The target is a lipocalin-like domain-containing protein from Maribacter.

Target sequence, possibly a single domain of the protein: MRYLFPFLFVMLLGCTDDDLNGDVIIHDIIGKWQLEATKISPGGIVDWTFVDDGVVYEFSKDGTLQLSKWEGCKAPVNGTFAIGEERLYLRFLCNSELYEPVYLISFEESKLILGFLGCIEECSYRFKKID

Starting minibinder sequence: SAEERARRALERVEESFLRFMEEGDVESALRAAEEAGKLVKNRKPKIYLMKLEVILAQYGRDPEGRRMVAKIYRRLAEALAAQ

In silico complex, binder last:
């Protein structure tokens, strides 16, 4: 692991007295969630766009993650996740390449909302619980 | 004063950002972003700061990533000024 990952790891662990909130969010996301809508904007206000047959994310108590699909990858995709200070960290391999997207995580009316933090403006993903 | 300390902290952040843009000093820029976090009072600049930290750590050593960092930094600065 290069020093970039140690810095990210330190930020994940060292900056929050909200460990209780992180624990609550972990319990809230365990199970299967299906993408139902996206909101992608370069800076203007847009509405949610419906997604038909969206990807399913499965979060397990042991920290493992399964994605039902990911563009260009052999399905299903297996990896891990972690939560800290309102952030959801995913880690998985696709064609021997490591992917580590980081999302702002929140809940709205029992929906899971992920905001991709690698997107300059808005790339939001809304999931419905299916299990 | 609290206002004077805030101004000096913002100046340090700007200096580190400029050094990053010239030399690629990602570690100094990340430390400066942490200091800028102490100035955040509202949700909007907090979100831009989180984005800056992720983009800087993951892409800061790549030329295209430096352009992304510059865009996010401008958004953060605007959001801080507006609070």
């Amino acid at each position: 692991m290069r020093y970039l990952f140690p810095f990210l790891f330190v930020m994940l662990l060292g900056c929050t007295d909200d460990d209780l909130n992180g624990d609550v969010i972990i319990h809230d996301i365990i199970g299967k969630w299906q993408l139902e809508a996206t909101k992608i904007s370069p800076g203007g206000i847009v509405d949610w766009t419906f997604v038909d047959d969206g990807v399913v994310y499965e979060f397990s108590k042991d920290g493992t993650l399964q994605l039902s699909k990911w563009e260009g990858c052999k399905a299903p995709v297996n990896g891990t996740f972690a939560i800290g200070e309102e952030r959801l960290y995913l880690r998985f391999l696709c064609n021997s390449e490591l992917y580590e997207p980081v999302y702002l995580i929140s809940f709205e009316e029992s929906k899971l909302i992920l905001g991709f933090l690698g997107c300059i403006e808005e790339c939001s993903y809304r999931f419905k619980k299916i299990d | 004063s609290a206002e004077e300390r805030a101004r000096r902290a913002l100046e340090r952040v700007e200096e580190s950002f400029l050094r990053f843009m010239e030399e690629g000093d990602v570690e100094s820029a990340l430390r400066a972003a942490e200091e800028a976090g102490k100035l955040v009072k509202n949700r909007k600049p907090k979100i831009y700061l989180m984005k800056l930290e992720v983009i800087l750590a993951q892409y800061g050593r790549d030329p295209e990533g430096r352009r992304m960092v510059a865009k996010i930094y401008r958004r953060l600065a605007e959001a801080l000024a507006a609070q």

Every structure and outcome here is a computed prediction, with no measurement of affinity behind it.

Round 1 makes E34->R in binder helix 2, where the glutamate has no lasting contact with the target. The variant ranks better than the start and becomes the working design. R34 has no stable partner either, but the binder shifts and its K46 loses a salt bridge to target E86. Extra positive charge may suit this glutamate-rich site, though no direct contact explains the gain.

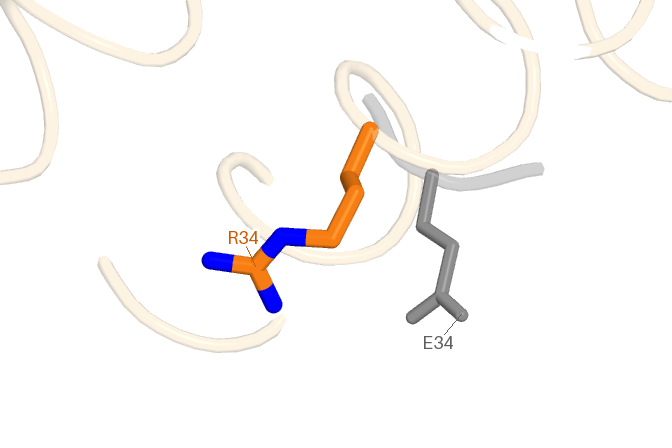
E34->R, with the old side chain gray and the new one orange; target residues are blue in close-ups, but none is near enough to appear here. Each close-up shows one of several predicted models, with close polar atoms joined by dashes; the text counts only contacts that most of the models share.

Round 2 tries K51->R in helix 3. The lysine hydrogen-bonds to the target backbone at F116, C119 and E121 and lies against target L117. The calculation strongly disfavors the mutation, so K51 stays. Arginine keeps those contacts, but the binder moves. Its K46 replaces R43 as the partner of target E86, its I47 meets target G115, and its V54 and I55 leave target V102 and G118. In this design, fitting the larger guanidinium group may come at the expense of packing nearby.

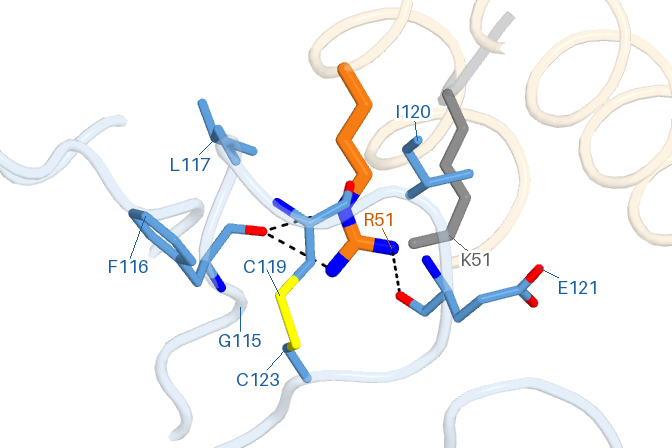
K51->R among target residues including F116, L117, C119 and E121.

Round 3 combines A6->L and V13->L in helix 1, G37->W in helix 2 and K71->E in helix 4. Of the old residues, only K71 touches the target consistently, at I120. The set is favored by the calculation, and all four mutations are carried forward. In a shifted pose, W37 rests on target E85 and R87, while E71 still meets target I120. The indole adds contact surface that glycine cannot offer, but no single mutation can be given the credit.

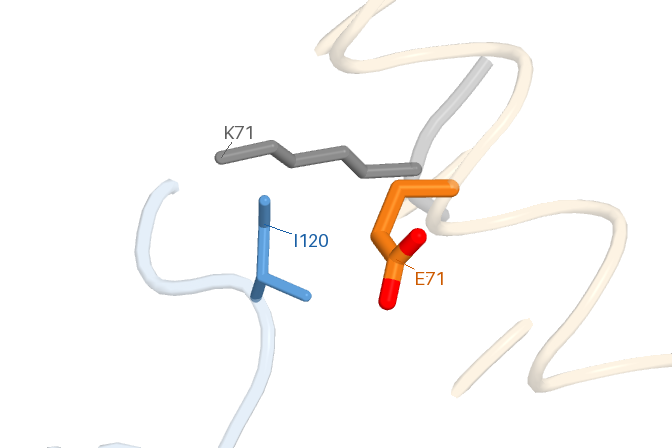
K71->E beside target I120.

Round 4 tests V26->I at a helix 2 position with no persistent target contact. It ranks far worse than the working design and is dropped. I26 also stays off the target, while the pose changes and binder K46 regains its salt bridge to target E86. The added methyl group might disturb the binder's own packing, but the interface contacts do not account for the loss.

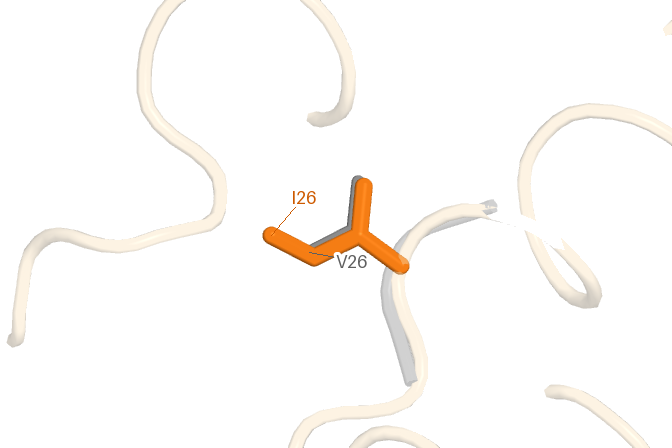
V26->I, with the old binder superposed on the new pose and no target residue in range.

Round 5 makes K51->I, replacing the lysine that touches target L117 and bonds to the backbone of target F116, C119 and E121. The result ranks far worse, and lysine is retained. The variant cannot be placed reliably on the target, so its contacts are unknown. Isoleucine's short, branched side chain cannot donate hydrogen bonds, which probably leaves that stretch of backbone without a partner.

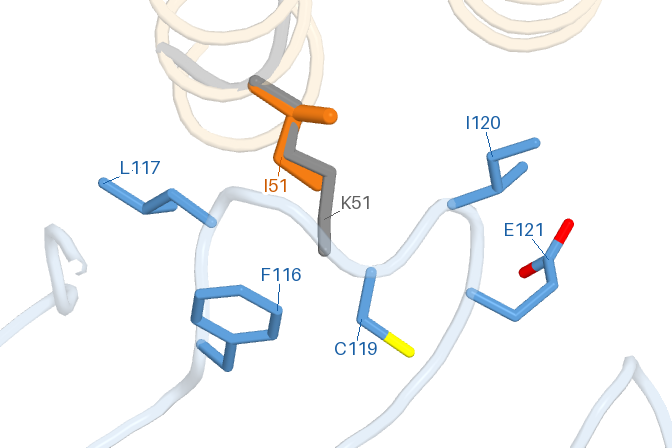
K51->I overlaid on the earlier pose, with target F116, L117, C119, I120 and E121.

In round 6, Y59->R changes a helix 3 tyrosine that has no regular partner on the target. The calculation favors it, and R59 joins the working design. The arginine makes no lasting contact itself, although binder Y48 now packs against target E121. Long-range attraction to the acidic site is a plausible reason, but the contacts do not settle it.

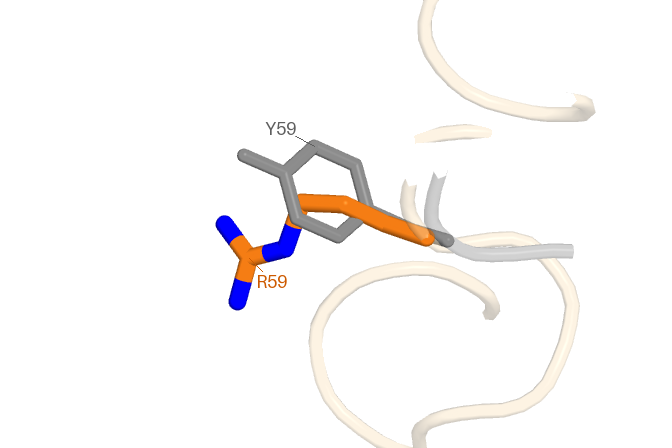
Y59->R, with no target residue close enough to show.

Round 7 tries K51->M. Here the lysine lies against target L117 and I120 as well as making its backbone hydrogen bonds. Methionine is strongly disfavored by the calculation and is not kept. It retains only the L117 contact. The binder repositions, bringing its R43 onto target L104 and its I47 onto target G115 and F116, while its Y48 loses target E121 and its M50 loses target E86. Methionine is long and flexible like lysine, so the missing charged donor is the likely problem.

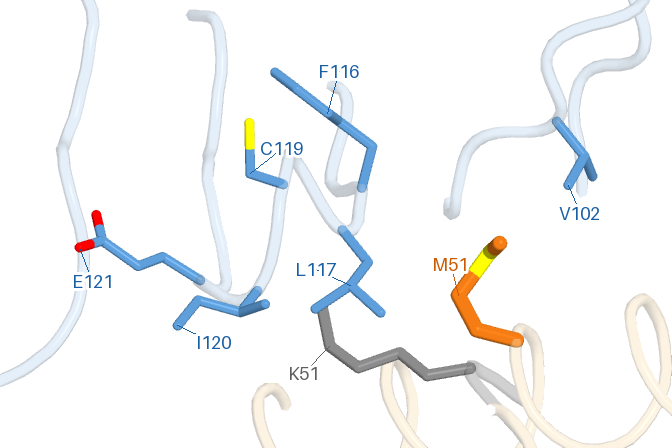
K51->M with target V102, F116, L117, C119, I120 and E121.

Round 8 introduces M50->K in helix 3, where the methionine nestles against target E86, R87, L104 and L117. This ranks far worse, leaving M50 in place. No dependable pose emerges. The lysine would probably have to bury its charge against the target's leucines and close to the positive R87.

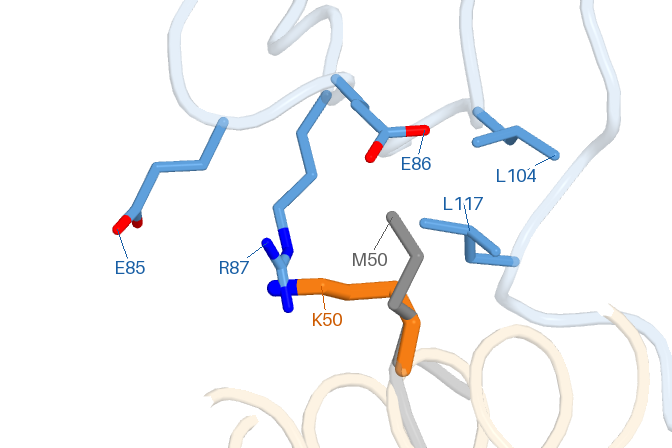
M50->K overlaid on the earlier pose, with target E85, E86, R87, L104 and L117.

Round 9 makes I72->L in helix 4, where the isoleucine leans on target I120. The ranking is essentially unchanged, and the working design keeps I72. Leucine also reaches I120, although binder Y48 loses target E121 and binder K51 comes off target I120. Either aliphatic shape seems able to serve this hydrophobic contact.

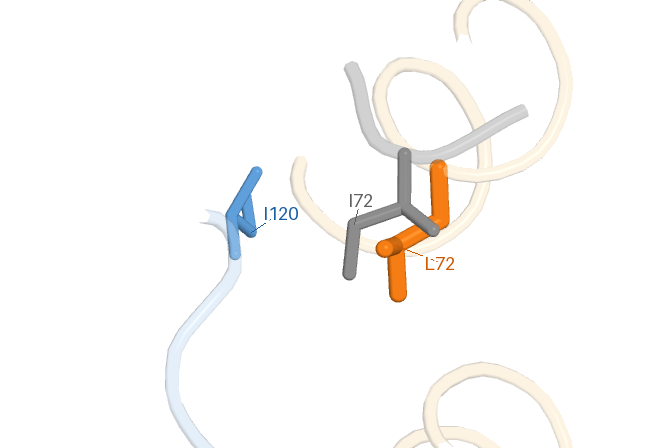
I72->L next to target I120.

Round 10 brings together R34->L, R43->I, K51->D and Q58->S. By now binder R34 forms a salt bridge with target E85, close to the like charge of target R87. In helix 3, R43 pairs with target E86, K51 holds the target segment from F116 to E121, and Q58 hydrogen-bonds to the backbone of target E100. The calculation strongly disfavors the combination, and it is discarded. The binder's placement is too uncertain to read contacts from. Aspartate should be a poor partner for backbone carbonyls, but the other mutations also remove polar interactions and may share the blame.

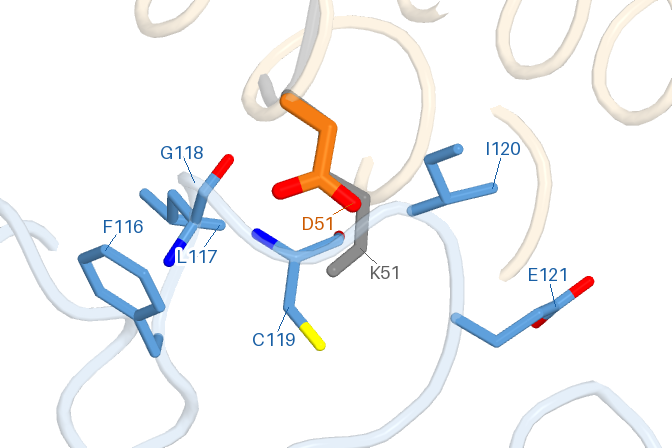
K51->D overlaid on the earlier pose, with the target segment from F116 to E121.

Round 11 tests R43->Y, replacing the arginine that forms a salt bridge with target E86. The variant ranks far worse, so R43 remains. Tyrosine only grazes target L104. Binder K46 takes over the bridge to E86, while binder Y48 and K51 lose their contacts with the target's E121 and I120, respectively. A neutral ring apparently cannot stand in for the positive charge, and K46 does not seem to compensate.

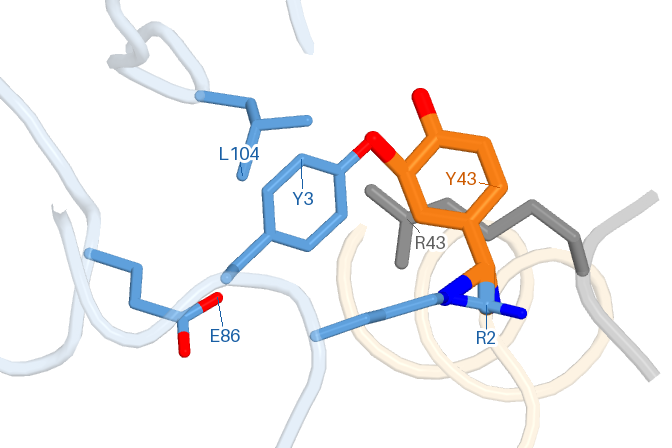
R43->Y with target R2, Y3, E86 and L104.

Round 12 applies K51->A to the lysine that bonds to the target backbone and touches target L117 and I120. It is heavily disfavored by the calculation and set aside. Alanine touches only L117. As the pose shifts, binder R43 finds target L104 and S124 and binder K44 finds target E122, but binder Y48 and M50 lose target E121 and E86, respectively. The resemblance to the methionine variant suggests that hydrogen bonds from position 51 help seat the whole helix.

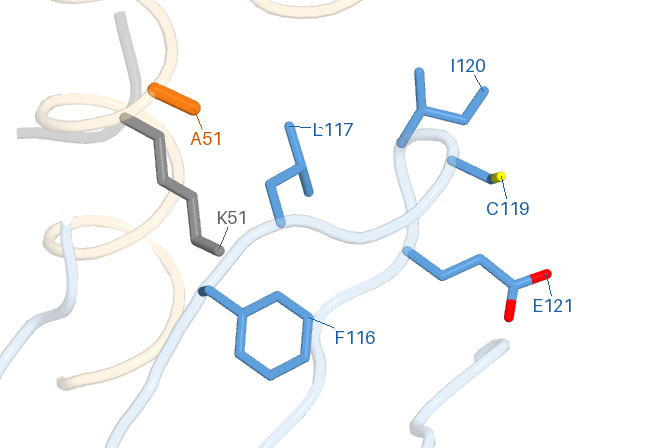
K51->A with target F116, L117, C119, I120 and E121.

Round 13 makes W37->E, where the tryptophan rests on target E85 and R87. The two designs rank about level, and W37 stays. Glutamate forms a salt bridge with target R87, while binder R34 leaves target E85 and R87 and binder M50 loses target E86. The new charge pair may offset the lost contacts, or this position may simply matter little.

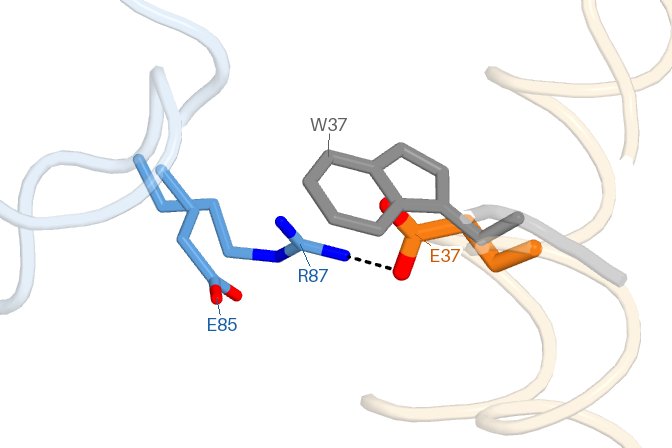
W37->E beside target E85 and R87.

Round 14 takes Q58->S on its own, replacing the glutamine that bonds to the backbone of target E100. It ranks worse and is not adopted. Serine makes no sustained contact, probably because it is too short to reach that backbone.

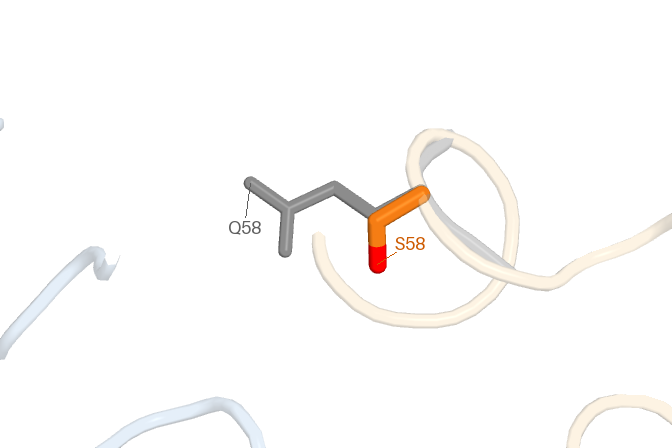
Q58->S, with the old binder superposed on the new pose and no target residue near enough to draw.

Round 15 combines R34->Q, M50->I, E71->Y and I72->F. Binder R34 pairs with target E85, M50 sits against target E86, R87, L104 and L117, and binder E71 and I72 both touch target I120. The set ranks far worse, and none of it is kept. It yields no trustworthy pose. A branched residue may fit poorly at position 50, or the aromatic rings may crowd I120, but these effects cannot be separated.

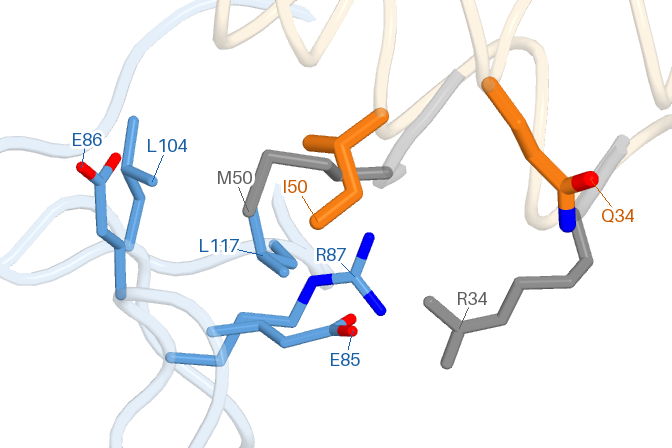
M50->I and R34->Q with target E85, E86, R87, L104 and L117.

Round 16 makes P45->L, K51->R and A57->E in helix 3 and L76->F in helix 4. Among the old residues only K51 engages the target, through its backbone hydrogen bonds and its packing against L117 and I120. The calculation shows no real preference, so the working design stands. R51 touches target L117 and bonds to the backbone of target C119 and E121, while the other new residues find no steady partner. Binder R34 leaves target E85 and R87, and binder Y48 stops packing against target E121. Unlike in round 2, arginine is accommodated without a shift in pose, which suggests that its cost depends on the surrounding sequence.

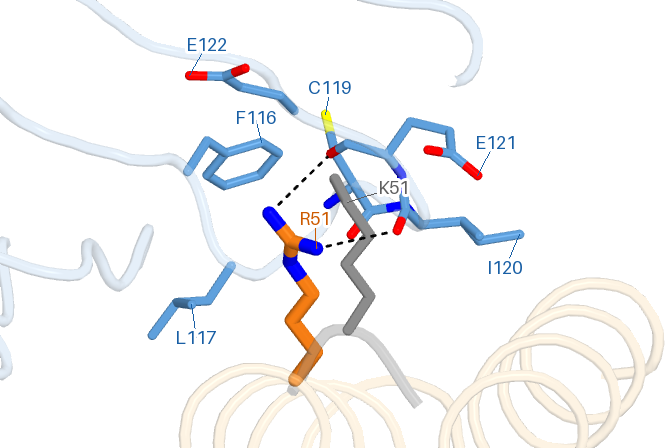
K51->R with target F116, L117, C119, I120, E121 and E122.

The best design overall is the one from round 6, which ranks far better than the start and has a confidently predicted interface. It carries A6->L, V13->L, E34->R, G37->W, Y59->R and K71->E.

Final sequence: SAEERLRRALERLEESFLRFMEEGDVESALRAAREAWKLVKNRKPKIYLMKLEVILAQRGRDPEGRRMVAEIYRRLAEALAAQ

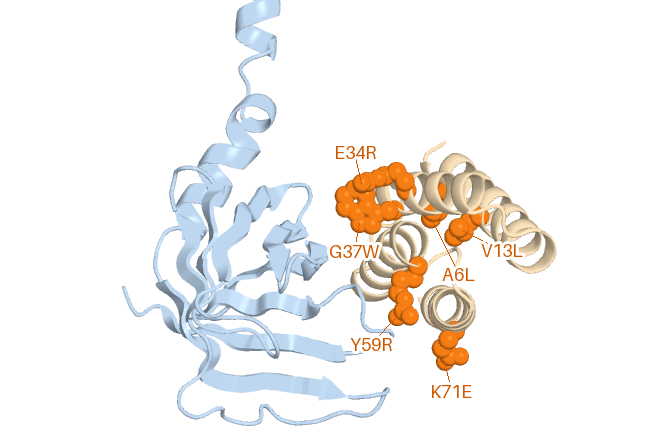
The whole final complex, with the target pale blue, the binder pale orange and the side chains that differ from the start as orange spheres.

Against this target, the predictions favor an interface carried by binder helix 3. Position 51 needs a long, positive hydrogen-bond donor for the target backbone at F116, C119 and E121. Lysine is the dependable choice, with arginine tolerated in only one of the backgrounds tried. The predictions also favor methionine at 50 against target L104 and L117, arginine at 43 opposite target E86, and the reach of glutamine at 58 for the backbone of target E100.

There is more freedom on the flanking helices. Binder position 72 accepts isoleucine or leucine against target I120, and position 37 accepts tryptophan or glutamate beside target R87. Arginine is favored at 34 and 59, possibly because the site is acidic. The changes to avoid are nonpolar residues at 51, lysine at 50, loss of the charge at 43 and a short side chain at 58. Positions without target contacts also deserve care, since even the conservative V26->I is strongly disfavored by the calculation.